Side-chain variants of a minibinder against a C1q domain-containing protein

The target is a C1q domain-containing protein from Streptomycetaceae.

Target sequence, which may represent a single domain: MRDGLGFLLDVPVFVGTQTSPQSAVNGWTAISLNTTQVDTYGGHSNTVNNSRYTAQVAGYYNVCGVACWATNGTNVRAARIDVNGTVVQGTSQMFPASTTTITGVATPLRTVYLAVGDYVEVAGYQNSGVASPGLATGVASDVTSSLFVIWSHA

Starting design, a minibinder of 83 residues: SLDEELAAEGVTEEELSRFMDFVLNQAKKSYGKGFSKKETRDTLFPKTRKHMDPDASDKEVRETSNFVAKLASQMKKFRKYLQ

This is the structural model for those sequences.
């Protein structure tokens, strides 16, 4: 390889996390990602529409996410992947709530086709009947809501 | 041939095409729908190259951008932006 052309081998990779709590309605909430771990093609803003990763290159992407819920023992918690605000079939996962632990719900890894400008989100569901529990855990915790996006091929 | 040049660099046509699609998307965002061959070569390629490797020297950015533009001009999909 010619020296200096190695950058052509980099693919879009995004890892975003939520490091501040987010109130969640009873129902589905798109998870705000205020912290970026990696974003090689710049598809995410931590402040503007910060639940979204927007494809900068068209292709098939491998996507998964985690919704992390504060403790509350009532009913269920869920996570799913949305593309352009619409659920991707087969990505919804549901777990019972917990009174003693943070409830982390991971979606399956799902390959989706994204055109340039299409966006993906991880969304969390709760039906405790109140806007608490909130999304996210403390800043120093490995248990945090996250979105992972990796370009696979054209 | 393009295939021989790409192979010599250890780069596939797919990898070059992915980079070019990104450059063109950035062009539309930065300049709207009207940009010239000169803007593509002299501004967009160096900016995109530097974005992907911020530690690259100005000389390396310029040389690799010119070389990538030369290769992309041999591709039907991209030639009209580089002629």
């Amino acid at each position: 390889m010619r020296d200096g052309l190695g950058f052509l081998l980099d693919v879009p990779v995004f890892v975003g996390t939520q490091t501040s709590p987010q109130s969640a309605v009873n129902g589905w909430t798109a998870i705000s990602l205020n912290t970026t771990q990696v974003d090689t093609y710049g598809g995410h803003s931590n402040t503007v529409n910060n639940s979204r990763y927007t494809a900068q290159v068209a292709g098939y992407y491998n996507v998964c996410g985690v919704a992390c819920w504060a403790t509350n023992g009532t009913n269920v918690r869920a996570a799913r992947i949305d593309v352009n605000g619409t659920v991707v079939q087969g990505t919804s996962q549901m777990f019972p709530a917990s009174t003693t632990t943070i409830t982390g719900v991971a979606t399956p890894l799902r390959t989706v086709y994204l055109a340039v400008g299409d966006y993906v989100e991880v969304a969390g569901y709760q039906n405790s009947g109140v806007a608490s529990p909130g999304l996210a855990t403390g800043v120093a915790s490995d248990v945090t809501s996250s979105l992972f996006v990796i370009w696979s091929h054209a | 041939s393009l295939d021989e040049e790409l192979a010599a660099e250890g780069v596939t046509e797919e990898e070059l095409s992915r980079f070019m699609d990104f450059v063109l998307n950035q062009a539309k965002k930065s300049y709207g729908k009207g940009f010239s061959k000169k803007e593509t070569r002299d501004t967009l390629f160096p900016k995109t190259r530097k974005h992907m490797d911020p530690d690259a020297s100005d000389k390396e950015v310029r040389e690799t951008s010119n070389f990538v533009a030369k290769l992309a001009s041999q591709m039907k999909k991209f030639r009209k932006y580089l002629q």

All structures and effects on binding described here are computed predictions, presumably reasonable but never measured.

The first candidate puts tryptophan in place of the binder's Ala8, phenylalanine in place of Glu9 and tyrosine in place of Glu60. Predicted affinity decreases, so the starting design remains the current lead. In its first helix, Ala8 grazes target Met1, while Glu9 lies against target Leu5 and holds target Arg2 through a salt bridge and a hydrogen bond to the backbone. Glu60, in the fourth helix, rests on target Gly4. The variant cannot be placed reliably on the target. Lost charge pairing or crowding by the new rings may be responsible, but the swaps cannot be judged separately.

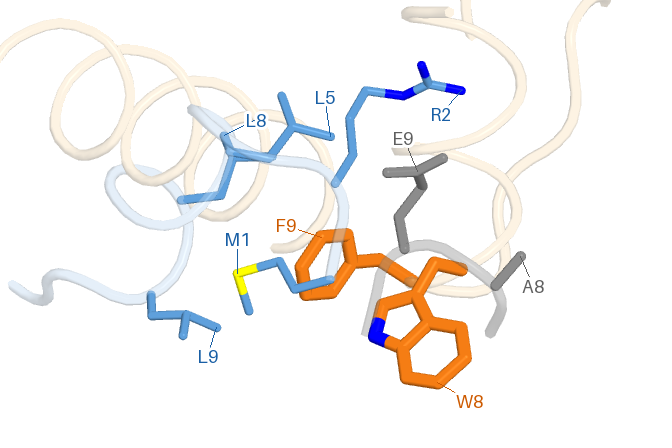
Phenylalanine in place of Glu9 and tryptophan in place of Ala8 are laid onto the earlier pose near target Met1, Arg2 and Leu5, with old side chains gray, new ones orange and target residues blue. The close-ups each come from a single predicted structure, whose polar contacts are dashed; some don't hold up in repeat predictions, and the text doesn't count them.

With lysine in place of Glu13 and aspartate in place of Glu15, both in the binder's second helix, predicted affinity is much higher. Position 13 has no lasting contact with the target before or after. At position 15, the shorter acid lies against target Leu8, whereas glutamate met Leu9. Elsewhere, binder Val11 picks up target Leu9 and binder His51 gains a hydrogen bond to the backbone of target Thr40, while binder Glu9 loses its bond to the backbone of target Arg2 and binder Thr64 leaves target Leu5. This suggests that the whole binder settles a little differently, although neither swap can take the credit alone. Both are carried forward in the current lead.

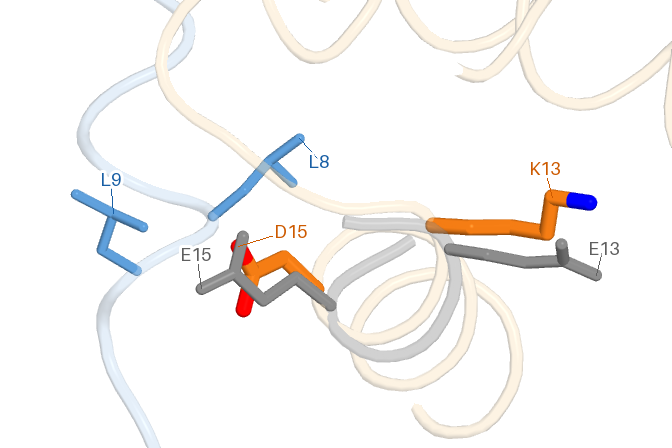
Aspartate in place of Glu15 and lysine in place of Glu13 are shown with target Leu8 and Leu9.

A candidate with lysine in place of both Arg49 and Glu60, and leucine in place of Phe67, is predicted to diminish binding sharply. In the current lead, Arg49 of the third helix leans on target Phe7. From the fourth helix, Glu60 only brushes target Asp3 and Gly4, and Phe67 covers target Leu5. No dependable bound arrangement emerges for the variant, and it is set aside. Lysine and leucine lack the flat faces of arginine and phenylalanine, which may suit these nonpolar target residues better.

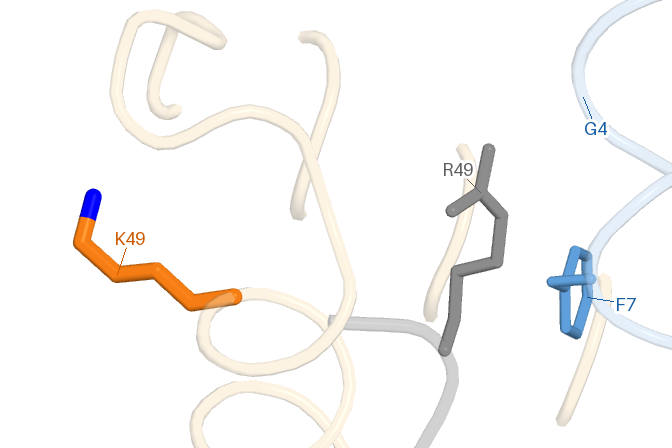
Lysine in place of Arg49 is overlaid on the earlier pose beside target Gly4 and Phe7.

Lysine in place of Ser30, in the binder's second helix, comes together with glutamate in place of Pro46, in the third. Predicted affinity increases, and this candidate becomes the current lead. The contacts do not explain the gain: neither position steadily touches the target in either form, and binder Arg49 and Met52 lose their respective contacts with target Phe7 and Tyr41. An indirect effect is plausible, since lysine and glutamate favor helices more than serine and especially proline do.

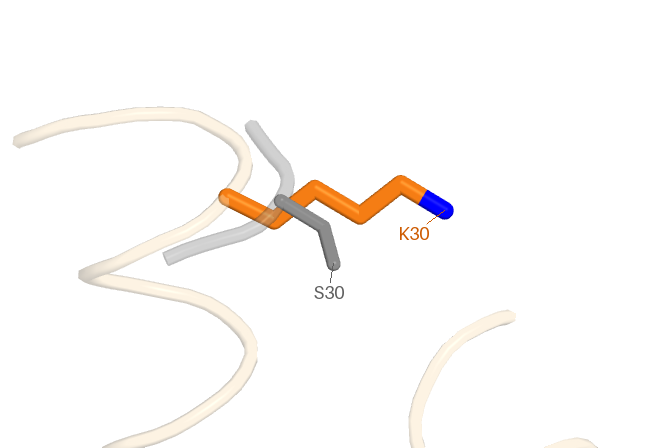
Lysine in place of Ser30 is shown with no target residue near enough to be drawn.

When threonine stands in place of the binder's Phe22 and methionine in place of His51, the design underperforms badly in silico and is dropped. Phe22, in the second helix, spans target Tyr41, Gln56 and Val57, of which the small threonine reaches only Tyr41. In the third helix, methionine preserves histidine's packing against target Phe7 and Tyr41, but its side chain cannot donate the hydrogen bond to the backbone of target Thr40. Either loss could account for the result.

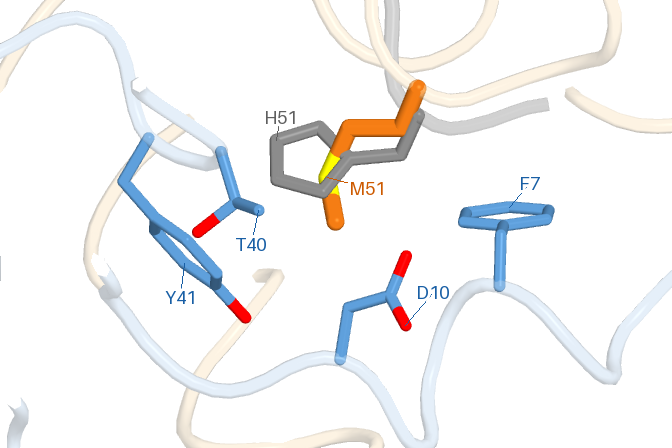
Methionine in place of His51 appears among target Phe7, Asp10, Thr40 and Tyr41.

Another candidate has asparagine in place of the binder's Arg18 and histidine in place of Lys50. Its predicted affinity is far lower, leaving the current lead unchanged. Arg18 extends from the second helix along target Val57 and Trp151 and donates a hydrogen bond to the backbone of target Leu8. Asparagine keeps the packing but loses the bond, probably because it is too short. Position 50, in the third helix, makes no stable contact with either side chain, so the loss of arginine is the likelier cause.

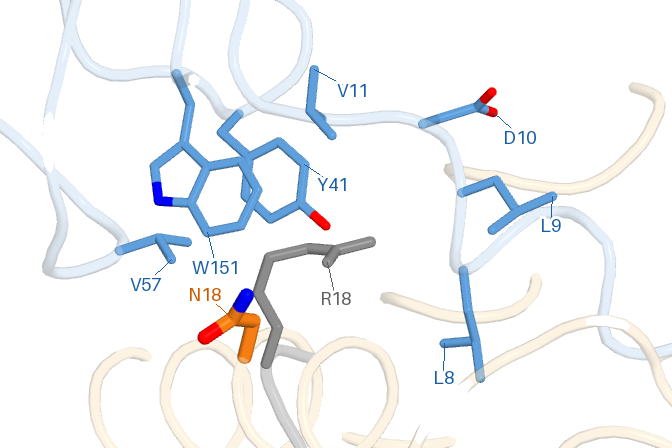
Asparagine in place of Arg18 is drawn with target residues including Leu8, Asp10, Tyr41, Val57 and Trp151.

Valine in place of Phe19, methionine in place of Gln26 and aspartate in place of Glu63 are together predicted to diminish binding greatly, and none is kept. In the current lead's second helix, Phe19 nestles against target Phe7 and Leu8, and Gln26 forms a hydrogen bond with target Gln56. Binder Glu63, in the fourth helix, hardly reaches target Met1. The variant's position on the target is uncertain, but valine would be expected to leave the hydrophobic patch underfilled, and methionine has no amide to pair with a glutamine.

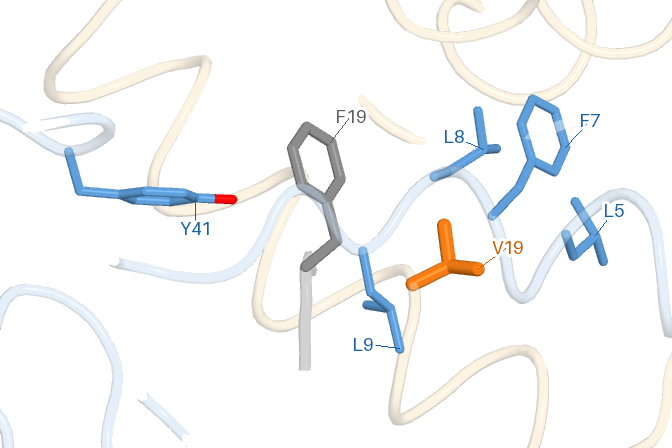
Valine in place of Phe19 is shown near target Leu5, Phe7, Leu8, Leu9 and Tyr41.

Tyrosine in place of Glu9, valine in place of Thr48 and lysine in place of His51 are together predicted to boost binding. Binder Glu9 by now touches only target Leu5, whereas the tyrosine extends across Met1, Arg2 and Leu5. In the third helix, Val48 meets target Phe7 as threonine did, but with a wholly nonpolar side chain. Binder Lys51 gives up target Tyr41, retains Phe7 and the bond to the Thr40 backbone, and adds a salt bridge with target Asp10. Binder Arg18 also gains a hydrogen bond to target Tyr41, while binder Met52 leaves target Phe7. Broader packing and the new charge pair may both contribute, although the earlier candidate with phenylalanine at position 9 shows that a ring there guarantees nothing. All three swaps enter the current lead.

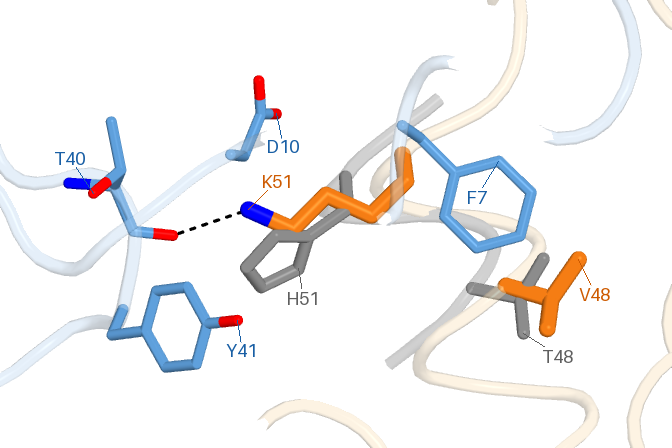
Lysine in place of His51 and valine in place of Thr48 are seen with target Phe7, Asp10, Thr40 and Tyr41.

With methionine in place of the binder's Phe22 and serine in place of Gln26, predicted affinity decreases steeply, and the current lead stands. The original residues sit a helical turn apart and converge on target Gln56, the glutamine by a hydrogen bond and the ring by packing that extends to target Tyr41 and Val57. No trustworthy complex is predicted for the variant. A flexible methionine may replace the ring poorly, and serine may fall short of the hydrogen-bond partner.

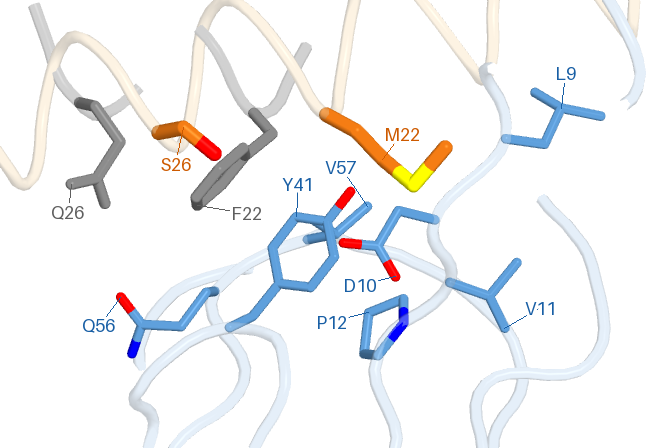
Methionine in place of Phe22 and serine in place of Gln26 are drawn with target residues including Tyr41, Gln56 and Val57.

The candidate with leucine in place of the binder's Val11 and aspartate in place of Phe22 underperforms in silico and is not retained. From the loop after the first helix, leucine adds target Leu5 to valine's contacts with Leu8 and Leu9. Aspartate, like threonine before it, keeps only target Tyr41. Binder Arg18 trades its hydrogen bond with target Tyr41 for simple packing and bonds to the backbone of target Leu9, while binder Asp15 and Asn25 lose target Leu8 and Val116, respectively. Removing the ring probably costs more than the larger loop residue can return.

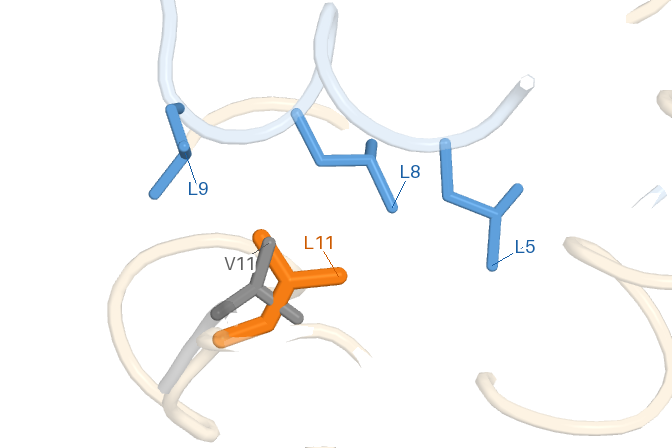
Leucine in place of the binder's Val11 is shown beside target Leu5, Leu8 and Leu9.

Serine in place of the binder's Glu14 and tyrosine in place of Phe67 leave predicted affinity essentially unchanged, so the current lead is kept. Glu14, in the second helix, has a hydrogen bond to the backbone of target Ala154, whereas serine makes no persistent contact. Tyrosine stays on target Leu5 and also reaches Arg2, and binder Lys29 loses its hydrogen bond to target Gln56. Either these changes matter little or they offset one another.

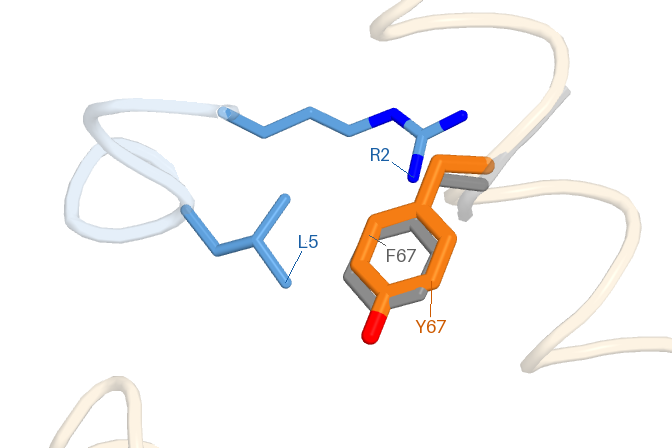
Tyrosine in place of Phe67 appears next to target Arg2 and Leu5.

When isoleucine is put in place of the binder's Asp15 and serine in place of Phe67, predicted affinity is much lower, and both swaps are discarded. In the current lead, these positions meet the same target helix, Asp15 at Leu8 and Phe67 at Leu5. The variant finds no well-defined binding mode. Serine would offer the leucine little nonpolar surface, and the branched isoleucine might disturb the fit of the second helix.

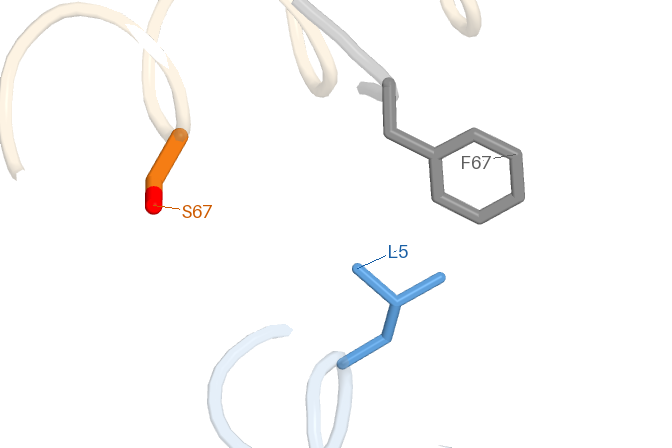
Serine in place of Phe67 is superimposed on the earlier pose next to target Leu5.

Methionine in place of Asn25 and glycine in place of Gln26, neighbors in the binder's second helix, are predicted to diminish binding severely. In the current lead, which is retained, Asn25 touches target Val116 and Gln26 bonds to target Gln56. The variant's placement is too uncertain to show whether methionine suits the valine. Glycine removes the hydrogen-bonding side chain and tends to loosen helices. As with methionine and serine at position 26, a large loss accompanies removal of the amide, though in each case alongside other swaps.

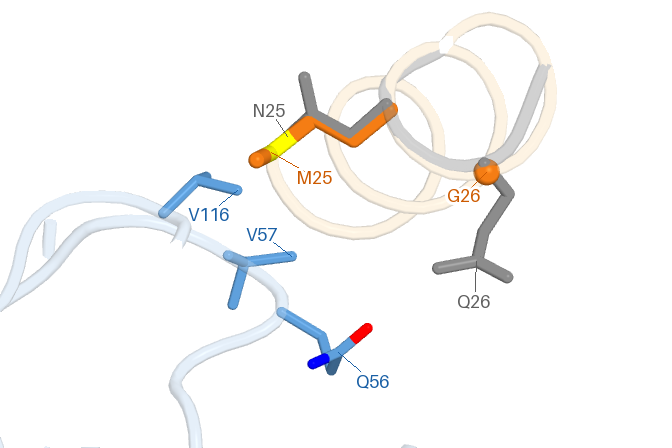
Methionine in place of Asn25 and glycine in place of Gln26 are laid onto the earlier pose with target Gln56, Val57 and Val116.

A candidate carrying aspartate in place of the binder's Tyr9 and methionine in place of Leu16 underperforms by a wide margin in silico and goes no further. Tyr9 covers target Met1, Arg2 and Leu5, while Leu16, in the second helix, only skims target Leu8. With no reliable complex to inspect, the loss of tyrosine's broad surface is the more plausible explanation. Aspartate could in principle pair with target Arg2, but the prediction gives no sign of such a benefit.

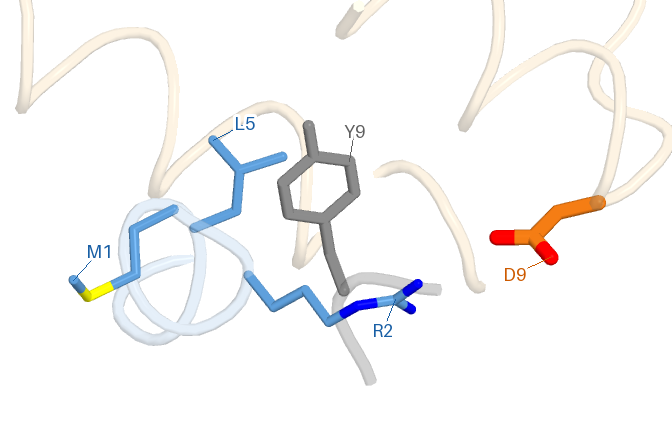
Aspartate in place of Tyr9 is overlaid on the earlier pose near target Met1, Arg2 and Leu5.

With tyrosine in place of the binder's Phe19 and valine in place of Lys51, predicted affinity decreases, and neither swap is adopted. Tyrosine maintains the packing against target Phe7 and Leu8. Valine, however, loses steady contact altogether, giving up target Phe7, the salt bridge to Asp10 and the hydrogen bond to the Thr40 backbone. This points to position 51, although a cost for bringing a hydroxyl into a nonpolar patch cannot be excluded.

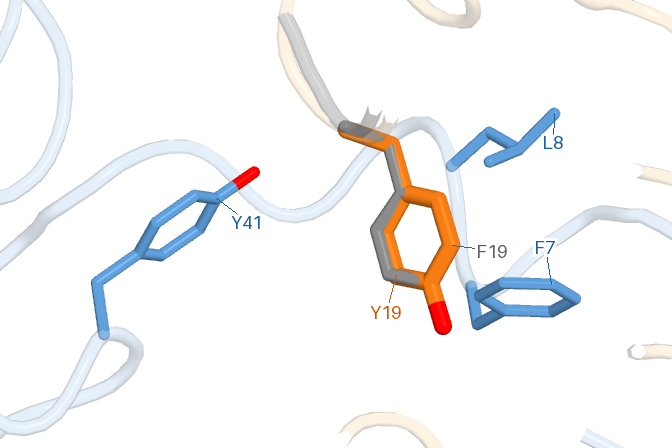
Tyrosine in place of Phe19 is shown with target Phe7, Leu8 and Tyr41.

Serine in place of the binder's Glu14, combined with leucine in place of both Phe67 and Val68, gives a far lower predicted affinity, and the current lead stays. Serine again forfeits the bond to target Ala154. In the fourth helix, Leu67 still meets target Leu5, and Leu68 presses on target Leu5, Phe7 and Leu8, where valine only grazed the first two. Binder Thr64 shifts from target Phe7 to Gly4. The contacts alone do not explain so large a drop. Since Ser14 is tolerated alongside Tyr67, the leucines are the likelier cause, perhaps through loss of the ring or through added bulk that displaces the helix.

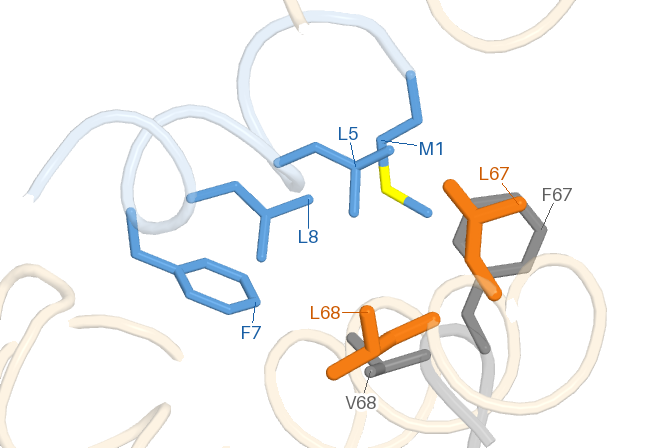
Leucines in place of Val68 and Phe67 are drawn with target Met1, Leu5, Phe7 and Leu8.

The best design overall is the current lead, which differs from the start by Tyr9, Lys13, Asp15, Lys30, Glu46, Val48 and Lys51. Its predicted affinity is far higher than that of the starting design, and its interface is modelled with confidence.

Final sequence: SLDEELAAYGVTKEDLSRFMDFVLNQAKKKYGKGFSKKETRDTLFEKVRKKMDPDASDKEVRETSNFVAKLASQMKKFRKYLQ

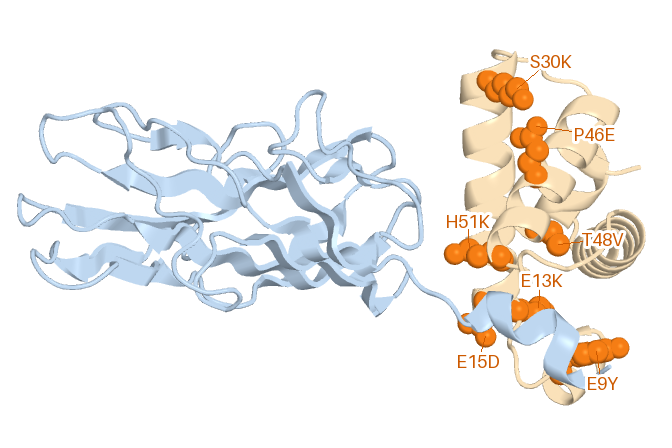
The whole final complex is shown with the target pale blue, the binder pale orange and the side chains that differ from the start as orange spheres.

The predictions favor a binder that surrounds the target's helical patch of Leu5, Phe7, Leu8 and Leu9 with nonpolar surface. On the binder, this means tyrosine at position 9, phenylalanine at 19 and an aromatic ring at 67, supported by the compact Val11, Val48 and Thr64. A further phenylalanine at 22 covers target Tyr41, Gln56 and Val57. Around this core, the favored polar side chains are long: arginine at 18 for target Tyr41 and the backbone of Leu8 and Asp10, glutamine at 26 for target Gln56, and lysine at 51 for target Asp10 and the Thr40 backbone. The binder pairs Lys13 with Asp15 and Lys30 with Glu46 are also favored, although of these only Asp15 steadily touches the target.

The predictions disfavor removing the binder's rings at 9, 19, 22 or 67, shortening Arg18 or Lys51, giving up the amide at 26 and, possibly, enlarging Val68. Because every candidate combines several swaps, these preferences remain inferences, best supported at positions 22, 26 and 67, where different replacements repeatedly accompany lower predicted affinity.